Mutating an antibody Fv against FAD assembly factor SdhE

The starting design is an antibody Fv modelled against a mostly helical face of SdhE, an FAD assembly factor from Alphaproteobacteria. All structures and outcomes here are computed, not measured.

Target sequence: MNATNALEIRRKRLMFRSAYRGMKELDLVIGAFSQAYVQGFDADALREYEAILDVPDSDLMDWLCGRSPVPAAMDTPTMRLLMNFDYVKTLR

Starting design: VH: EVQLVESGGGLVQPGGSLRLSCAASGYTFTTSLQHWVRQAPGKGLEWVGMIYPYNSDTRFNPNFKDRFTISADTSKNTAYLQMNSLRAEDTAVYYCATGTIELPAILYWGQGTLVTVSS VL: DIQMTQSPSSLSASVGDRVTITCKSSQSNSIYGNSELFRAWYQQKPGKAPKLLIYWADTLESGVPSRFSGSGSGTDFTLTISSLQPEDFATYYCQQYDDGTWTFGQGTKVEIK

This is the structural model for those sequences.
């Protein structure tokens, strides 16, 4: 019960963090991704995703646009899912 | 222990300008959303706009057509609402309020400051 | 631009009554930044600042009594007070976040009968 409730609380927090990052283009892209996937994330995926959301906007944007490679430390299943999201592929 | 204290309200003539200040304490100002919300006498709440001091991202209710600007001074933990070309319909209590980037809600509210626009 | 319409605009009720307030958002087809989770309810008493009751559509803020509940889907969502108490006579506002805009409903005044 408490573990399930904690997981759902984390999903809700990450949903809003995805919808508002303070940069309009990232709001749209990351917001759309979260609408499609975050409600289905397990604990491991949520942990990986929170790490992605902690990345500075300029670095994250460079990865999404293909101007810089994703660092090996960030090359997680969740990061690969984001990089293969249809909207993100249009940025490259 | 969150405190938000508005100041700068008062009587102003139509066409005038006024700057409201919101002094914040008890939370991390730089990484919190700073909102302005107004309420005309006997009327409902109207969101004016917000600033995210971390990156200066500023969003506005479209109804305020470039007459109002929002800024923040992180060294003073203070947000500002600059109001220009004031009209009688801008008469309201102006609240400053704060939220986080983790919740789709406005958490803590100041006591409000009254702005009266009257000839 | 998103508009929020509350109904009723006012109501009279007695202590112990069940009260339901409905909020309807004008539908936006923006699939980016719009979510049913991004909804909140506020209580405001005369001469006071609003107080957050509910966020994430159905989560009670700390210290809010369990007689308050939120629900809804799509464009329609509700605040329910299961058994009205004397301290609940106030004005209630819904609010939605969508794509950079925070929008309040017009308010619902709950008065003693």
């Amino acid at each position: 019960m408490n573990a399930t409730n904690a997981l759902e609380i984390r999903r809700k927090r990450l949903m809003f963090r995805s919808a508002y990052r303070g940069m309009k283009e990232l709001d749209l892209v990351i917001g759309a991704f979260s609408q499609a996937y975050v409600q289905g994330f397990d604990a491991d995926a949520l942990r990986e995703y929170e790490a992605i959301l902690d990345v500075p906007d300029s670095d994250l944007m460079d990865w999404l646009c293909g101007r810089s490679p994703v660092p090996a430390a960030m090359d997680t299943p969740t990061m690969r899912l984001l990089m293969n999201f249809d909207y993100v592929k249009t940025l490259r | 222990e969150v405190q938000l204290v508005e100041s700068g309200g008062g009587l102003v003539q139509p066409g005038g300008s006024l700057r409201l200040s919101c002094a914040a304490s008890g939370y991390t100002f730089t990484t919190s959303l700073q909102h302005w919300v107004r309420q005309a006498p006997g009327k409902g709440l109207e969101w004016v706009g917000m600033i995210y001091p971390y990156n200066s991202d500023t969003r506005f209710n479209p109804n305020f057509k470039d007459r109002f600007t929002i800024s923040a001074d992180t060294s003073k933990n203070t947000a500002y609402l600059q109001m220009n070309s004031l009209r009688a319909e801008d008469t309201a209590v102006y609240y400053c309020a704060t939220g986080t980037i983790e919740l789709p809600a406005i958490l803590y509210w100041g006591q409000g400051t009254l702005v009266t626009v009257s000839s | 631009d998103i508009q929020m319409t509350q109904s009723p605009s006012s109501l009279s009720a007695s202590v112990g009554d069940r009260v339901t307030i409905t909020c309807k958002s004008s539908q936006s087809n923006s699939i980016y930044g719009n979510s049913e989770l991004f909804r909140a309810w506020y209580q405001q008493k005369p001469g006071k600042a609003p107080k957050l009751l509910i966020y994430w559509a159905d989560t009670l803020e700390s210290g809010v009594p369990s007689r308050f509940s939120g629900s809804g889907s799509g464009t329609d969502f509700t605040l329910t007070i299961s058994s009205l108490q004397p301290e609940d006579f106030a004005t209630y506002y819904c609010q939605q976040y969508d794509d950079g805009t925070w929008t309040f409903g017009q308010g619902t005044k709950v008065e003693i009968k």

Numbering runs sequentially along each chain, following no antibody scheme. Antibody residues are marked heavy or light; unmarked residues belong to the target.

Heavy L33, M50, Y52, D57, R59 and I101 surround target Y20, while heavy P104 and light F38, Y97 and W102 gather around target F16. Salt bridges join heavy R59 to D27, heavy E102 to R13, light D58 to K12 and light D99 to K24.

1. Light Y97K appears to compromise predicted binding severely. The tyrosine rests against F16, and with lysine there the complex cannot be placed reliably. A charged, flexible side chain is probably a poor partner for a phenyl ring. The starting design stays.

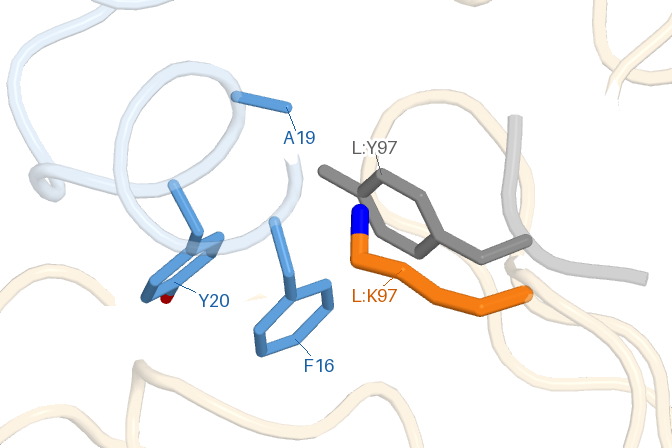
Light Y97K near target F16, A19 and Y20, with the old side chain gray, the new one orange and target residues blue. Each close-up shows one of several predicted models, with close polar atoms joined by dashes; the description keeps to bonds found in a majority of the models.

2. In predicted binding, light N34Y is an improvement over the starting design and is carried forward. Both residues hydrogen-bond to Q35 through their backbone, a link that needs no particular side chain. Light Y32 loses its packing against L28. These contacts do not explain the gain.

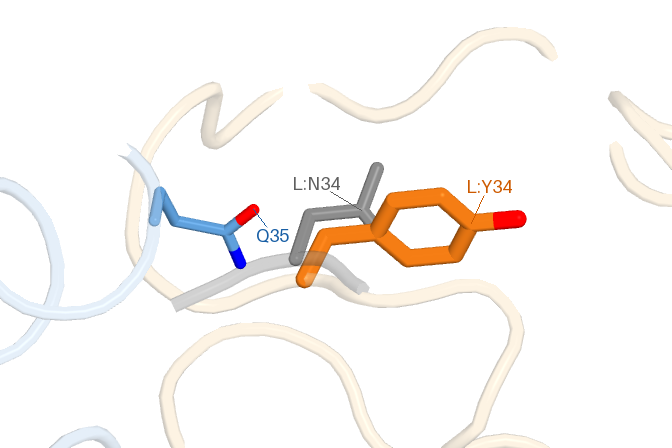
Light N34Y beside target Q35.

3. Bearing heavy Y52F + heavy P104R, the antibody is expected to bind far less strongly, and the pair is dropped. The original residues lie against Y20 and F16 respectively; the variant has no dependable pose. A bulky cation beside F16 is a plausible cause, but the missing tyrosine hydroxyl may also count.

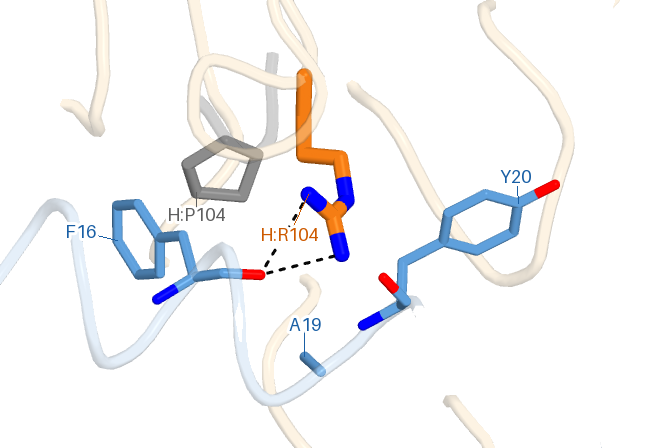
Heavy P104R with target F16, A19 and Y20.

4. Computationally, light D58E compares unfavorably with the best design so far and is set aside. The aspartate only grazes K12 at this stage, and glutamate holds no lasting contact. The charge is unchanged, so the extra methylene may simply misplace the carboxylate.

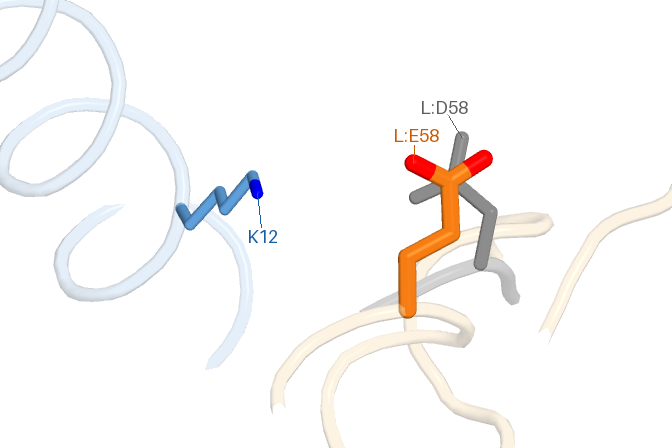
Light D58E beside target K12.

5. Relative to the best design so far, heavy E102G is predicted to bind much worse. The glutamate lies against R13 and R17, where its negative charge suits the surface. Glycine yields no trustworthy pose, perhaps because it removes that pairing and loosens CDR-H3. The glutamate stays.

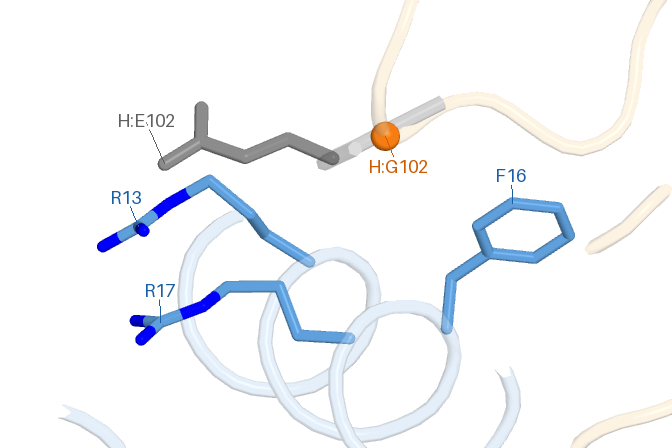
Heavy E102G with target R13, F16 and R17.

6. In silico, the affinity of light S35G + light Y97K declines steeply, and neither mutation is kept. The serine only brushes Q35, whereas the tyrosine sits on F16; the variant's placement is uncertain. The lysine did similar harm alone in round 1, so it could account for this result without the glycine.

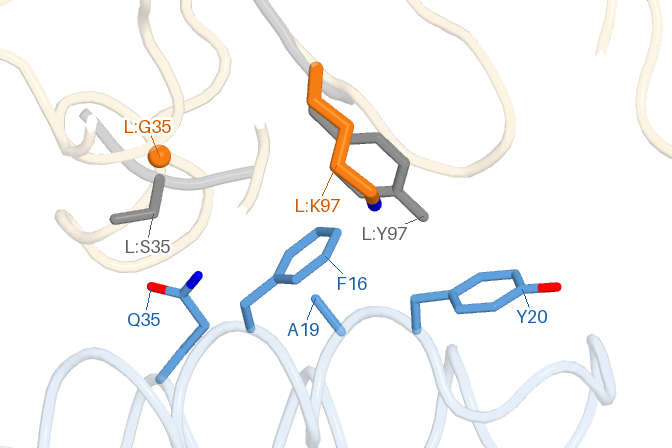
Light S35G + light Y97K laid onto the earlier design's pose, with target F16, A19, Y20 and Q35.

7. Light L37I + light Y97T appears to weaken modelled binding greatly and is discarded. The leucine touches K12 and the tyrosine F16, but no reliable complex emerges after mutation. Threonine is probably too short to replace the ring, though the branching of isoleucine may contribute.

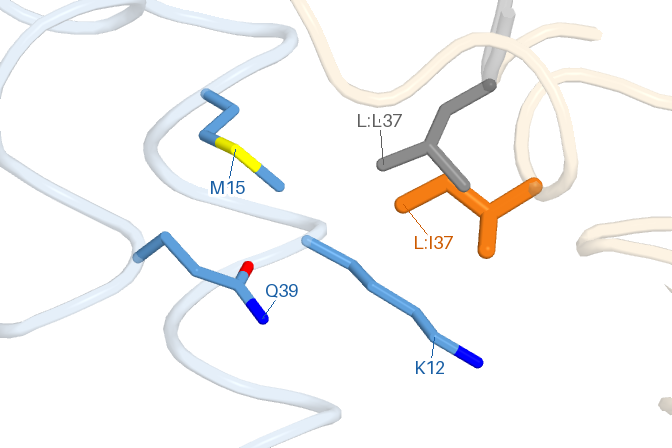
Light L37I with target K12, M15 and Q39.

8. For predicted binding, heavy R59K is a large step backward, so arginine remains. It lies along Y20 and K24 while forming a salt bridge with D27. Lysine keeps the charge yet gives no convincing pose, suggesting that the reach and flat, hydrogen-bonding guanidinium group of arginine matter.

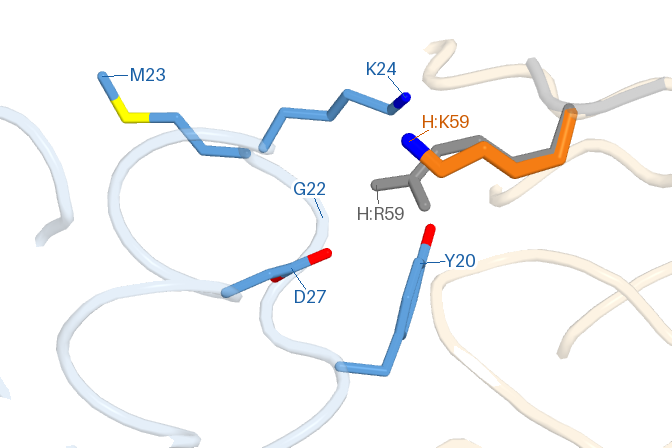
Heavy R59K laid onto the earlier design's pose, with target Y20, K24 and D27.

9. With heavy P104G + light Y97F, the antibody is expected to bind less strongly, and both are dropped. Phenylalanine maintains the packing against F16, but glycine scarcely reaches the ring that proline covered. Heavy I101 shifts from Y20 to R17, while light Y32 gains L28 and light L37 gains M15. Thinner cover on F16 may explain the decline, although the lost hydroxyl is not tested separately.

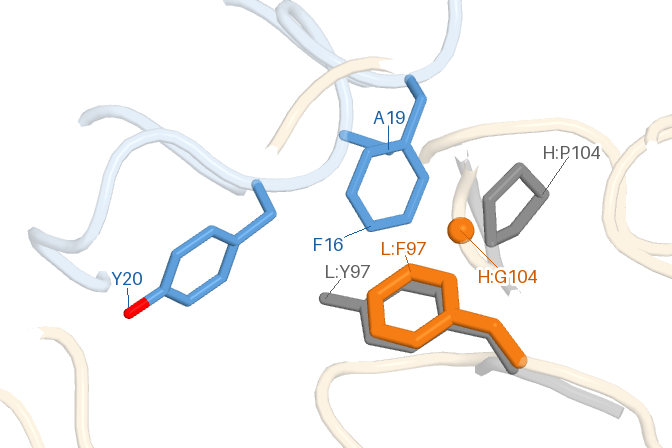
Heavy P104G + light Y97F with target F16, A19 and Y20.

10. Computationally, heavy I101R + light I31P compares favorably with the best design so far, and both are carried forward. Where isoleucine leaned on Y20, arginine hydrogen-bonds to that residue's backbone and packs against R21, apparently tolerating the like charge of nearby R17. Light position 31 skims Q35 before and after. The contacts point toward the arginine, but proline could help by stiffening CDR-L1.

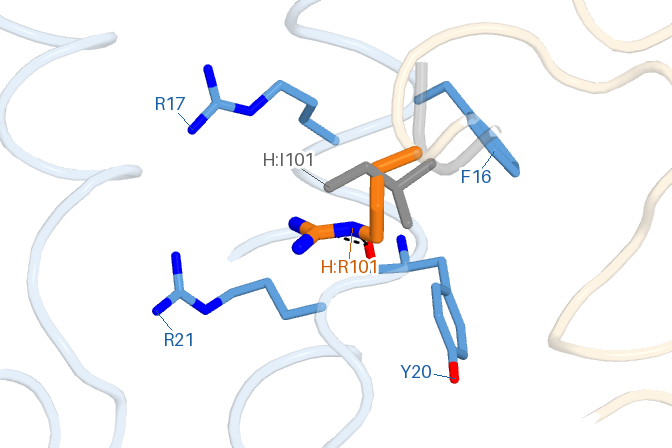
Heavy I101R with target F16, R17, Y20 and R21.

11. Against the best design so far, light Y34N + light F38L is predicted to bind far worse and is rejected. Asparagine loses the backbone hydrogen bond to Q35, merely brushing it and M15. Leucine keeps F16 but exchanges M15 and A19 for Y20. Light Y32 leaves A32 for A19 and the D27 backbone, and light L37 picks up M15. CDR-L1 seems to resettle, and neither mutation can be singled out.

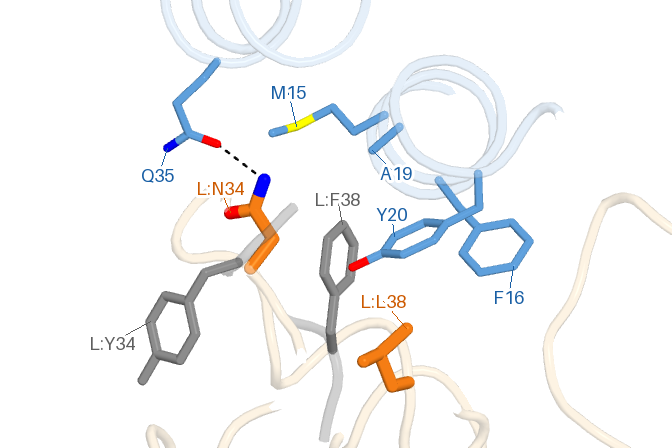
Light Y34N + light F38L with target M15, F16, A19, Y20 and Q35.

12. In silico, the affinity of light Y32V is about level with the best design so far, which is retained. Valine preserves the packing against L28 and A32 and adds a backbone hydrogen bond to Q35. A smaller hydrophobic side chain seems sufficient on this patch.

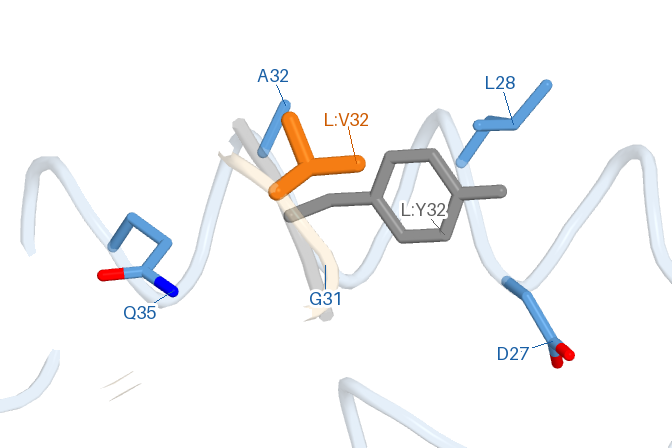
Light Y32V with target L28, A32 and Q35.

13. Heavy R59Y + light Y97A appears to cut predicted binding sharply and is not kept. The new tyrosine still meets Y20 and bonds to the G22 backbone, but forfeits the D27 salt bridge and K24 contact. Alanine gives up F16 for a backbone hydrogen bond to Y20. Light W102 also engages Y20, while heavy L33 and Y52 release it and heavy N55 loses G22. The new bonds seem unable to offset disruption around both target rings.

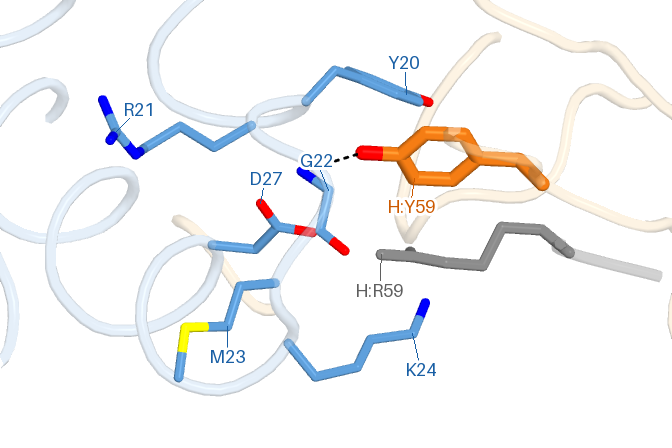
Heavy R59Y with target Y20, G22, K24 and D27.

14. In modelled binding, heavy D57A is a major setback, so aspartate stays. It hydrogen-bonds to Y20 and rests against G22, whereas alanine has no persistent contact. Heavy Y52 also loses Y20, and heavy N55 its bond to the G22 backbone. The carboxylate probably holds CDR-H2 in register with this target loop.

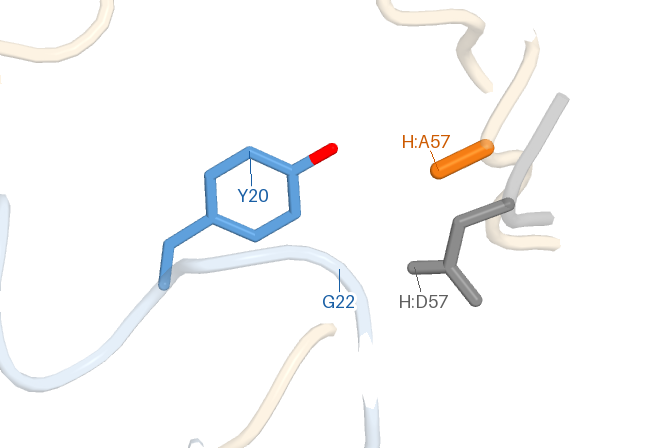
Heavy D57A with target Y20 and G22.

15. Carrying heavy T58V + heavy P104A, the antibody is expected to bind more strongly, and both are adopted. Heavy position 58 makes no stable target contact in either form, and alanine meets F16 as proline did. Heavy R101 gains hydrogen bonding to the R17 backbone, while heavy N55 switches from the backbone of G22 to that of R21. The benefit may come indirectly from loop adjustment, through either mutation or both.

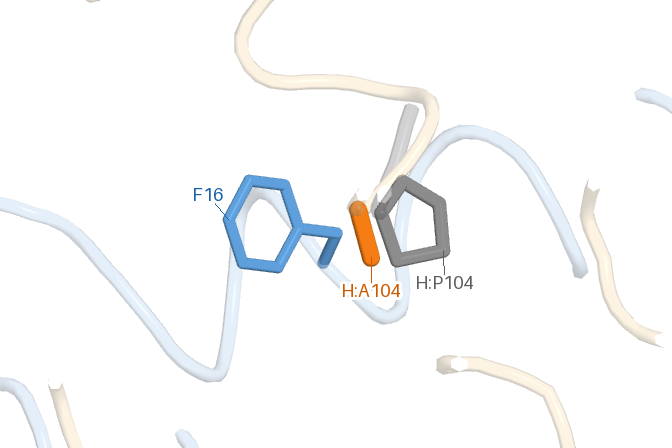
Heavy P104A beside target F16.

16. Computationally, heavy Y52N + light L37A compares unfavorably with the best design so far and is dropped. Asparagine stays against Y20 and adds a hydrogen bond, but alanine loses the leucine's hold on K12 and M15. Heavy E102 gains a salt bridge with R17, while heavy R101 loses both its bonds to that residue's backbone and the close like-charge approach. Lost packing and backbone bonds may outweigh the gains.

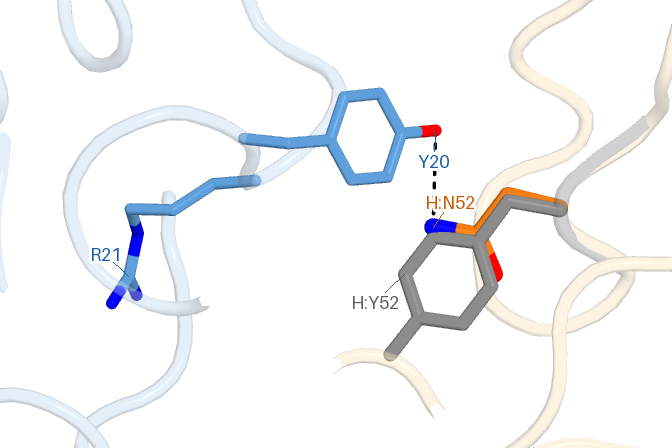
Heavy Y52N with target Y20 and R21.

The best design overall comes from round 15 and carries heavy T58V + heavy I101R + heavy P104A + light I31P + light N34Y. It is predicted to bind far better than the start, with a confidently modelled interface.

Final design: VH: EVQLVESGGGLVQPGGSLRLSCAASGYTFTTSLQHWVRQAPGKGLEWVGMIYPYNSDVRFNPNFKDRFTISADTSKNTAYLQMNSLRAEDTAVYYCATGTRELAAILYWGQGTLVTVSS VL: DIQMTQSPSSLSASVGDRVTITCKSSQSNSPYGYSELFRAWYQQKPGKAPKLLIYWADTLESGVPSRFSGSGSGTDFTLTISSLQPEDFATYYCQQYDDGTWTFGQGTKVEIK

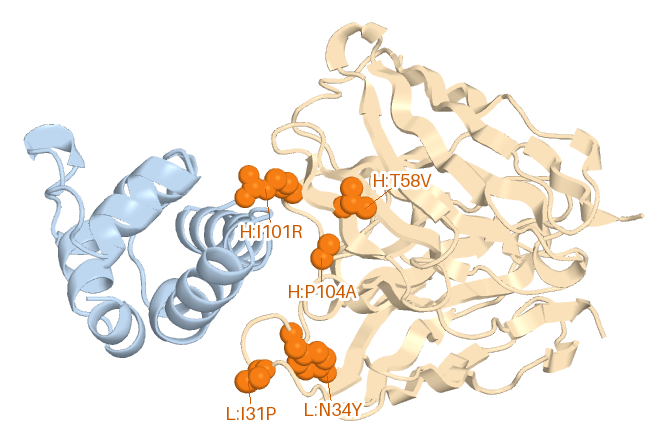
The final complex, with the target pale blue, the antibody pale orange and side chains that differ from the start as orange spheres.

The predictions favor a binder that encloses both F16 and Y20. Around F16, they favor aromatics at light 38, 97 and 102, with a compact nonpolar side chain such as alanine at heavy 104. Around Y20, they favor packing from heavy L33, M50 and Y52, a hydrogen-bonding aspartate at heavy 57, and an arginine at heavy 59 that also reaches D27. Arginine at heavy 101 suits the nearby target backbone, though it is tested only in a pair.

Along the basic stretch of K12, R13 and R17, the models prefer glutamate at heavy 102 and aspartate at light 58, with light L37 and W56 supplying packing. Tyrosine is preferred to asparagine at light 34, and light 32 accepts tyrosine or valine.

The predictions argue against lysine at light 97, stripping the acids from heavy 57 or 102, and assuming that equal charge makes a safe swap at heavy 59 or light 58. Paired mutations add less certain warnings against arginine or glycine at heavy 104 and smaller side chains at light 37, 38 and 97.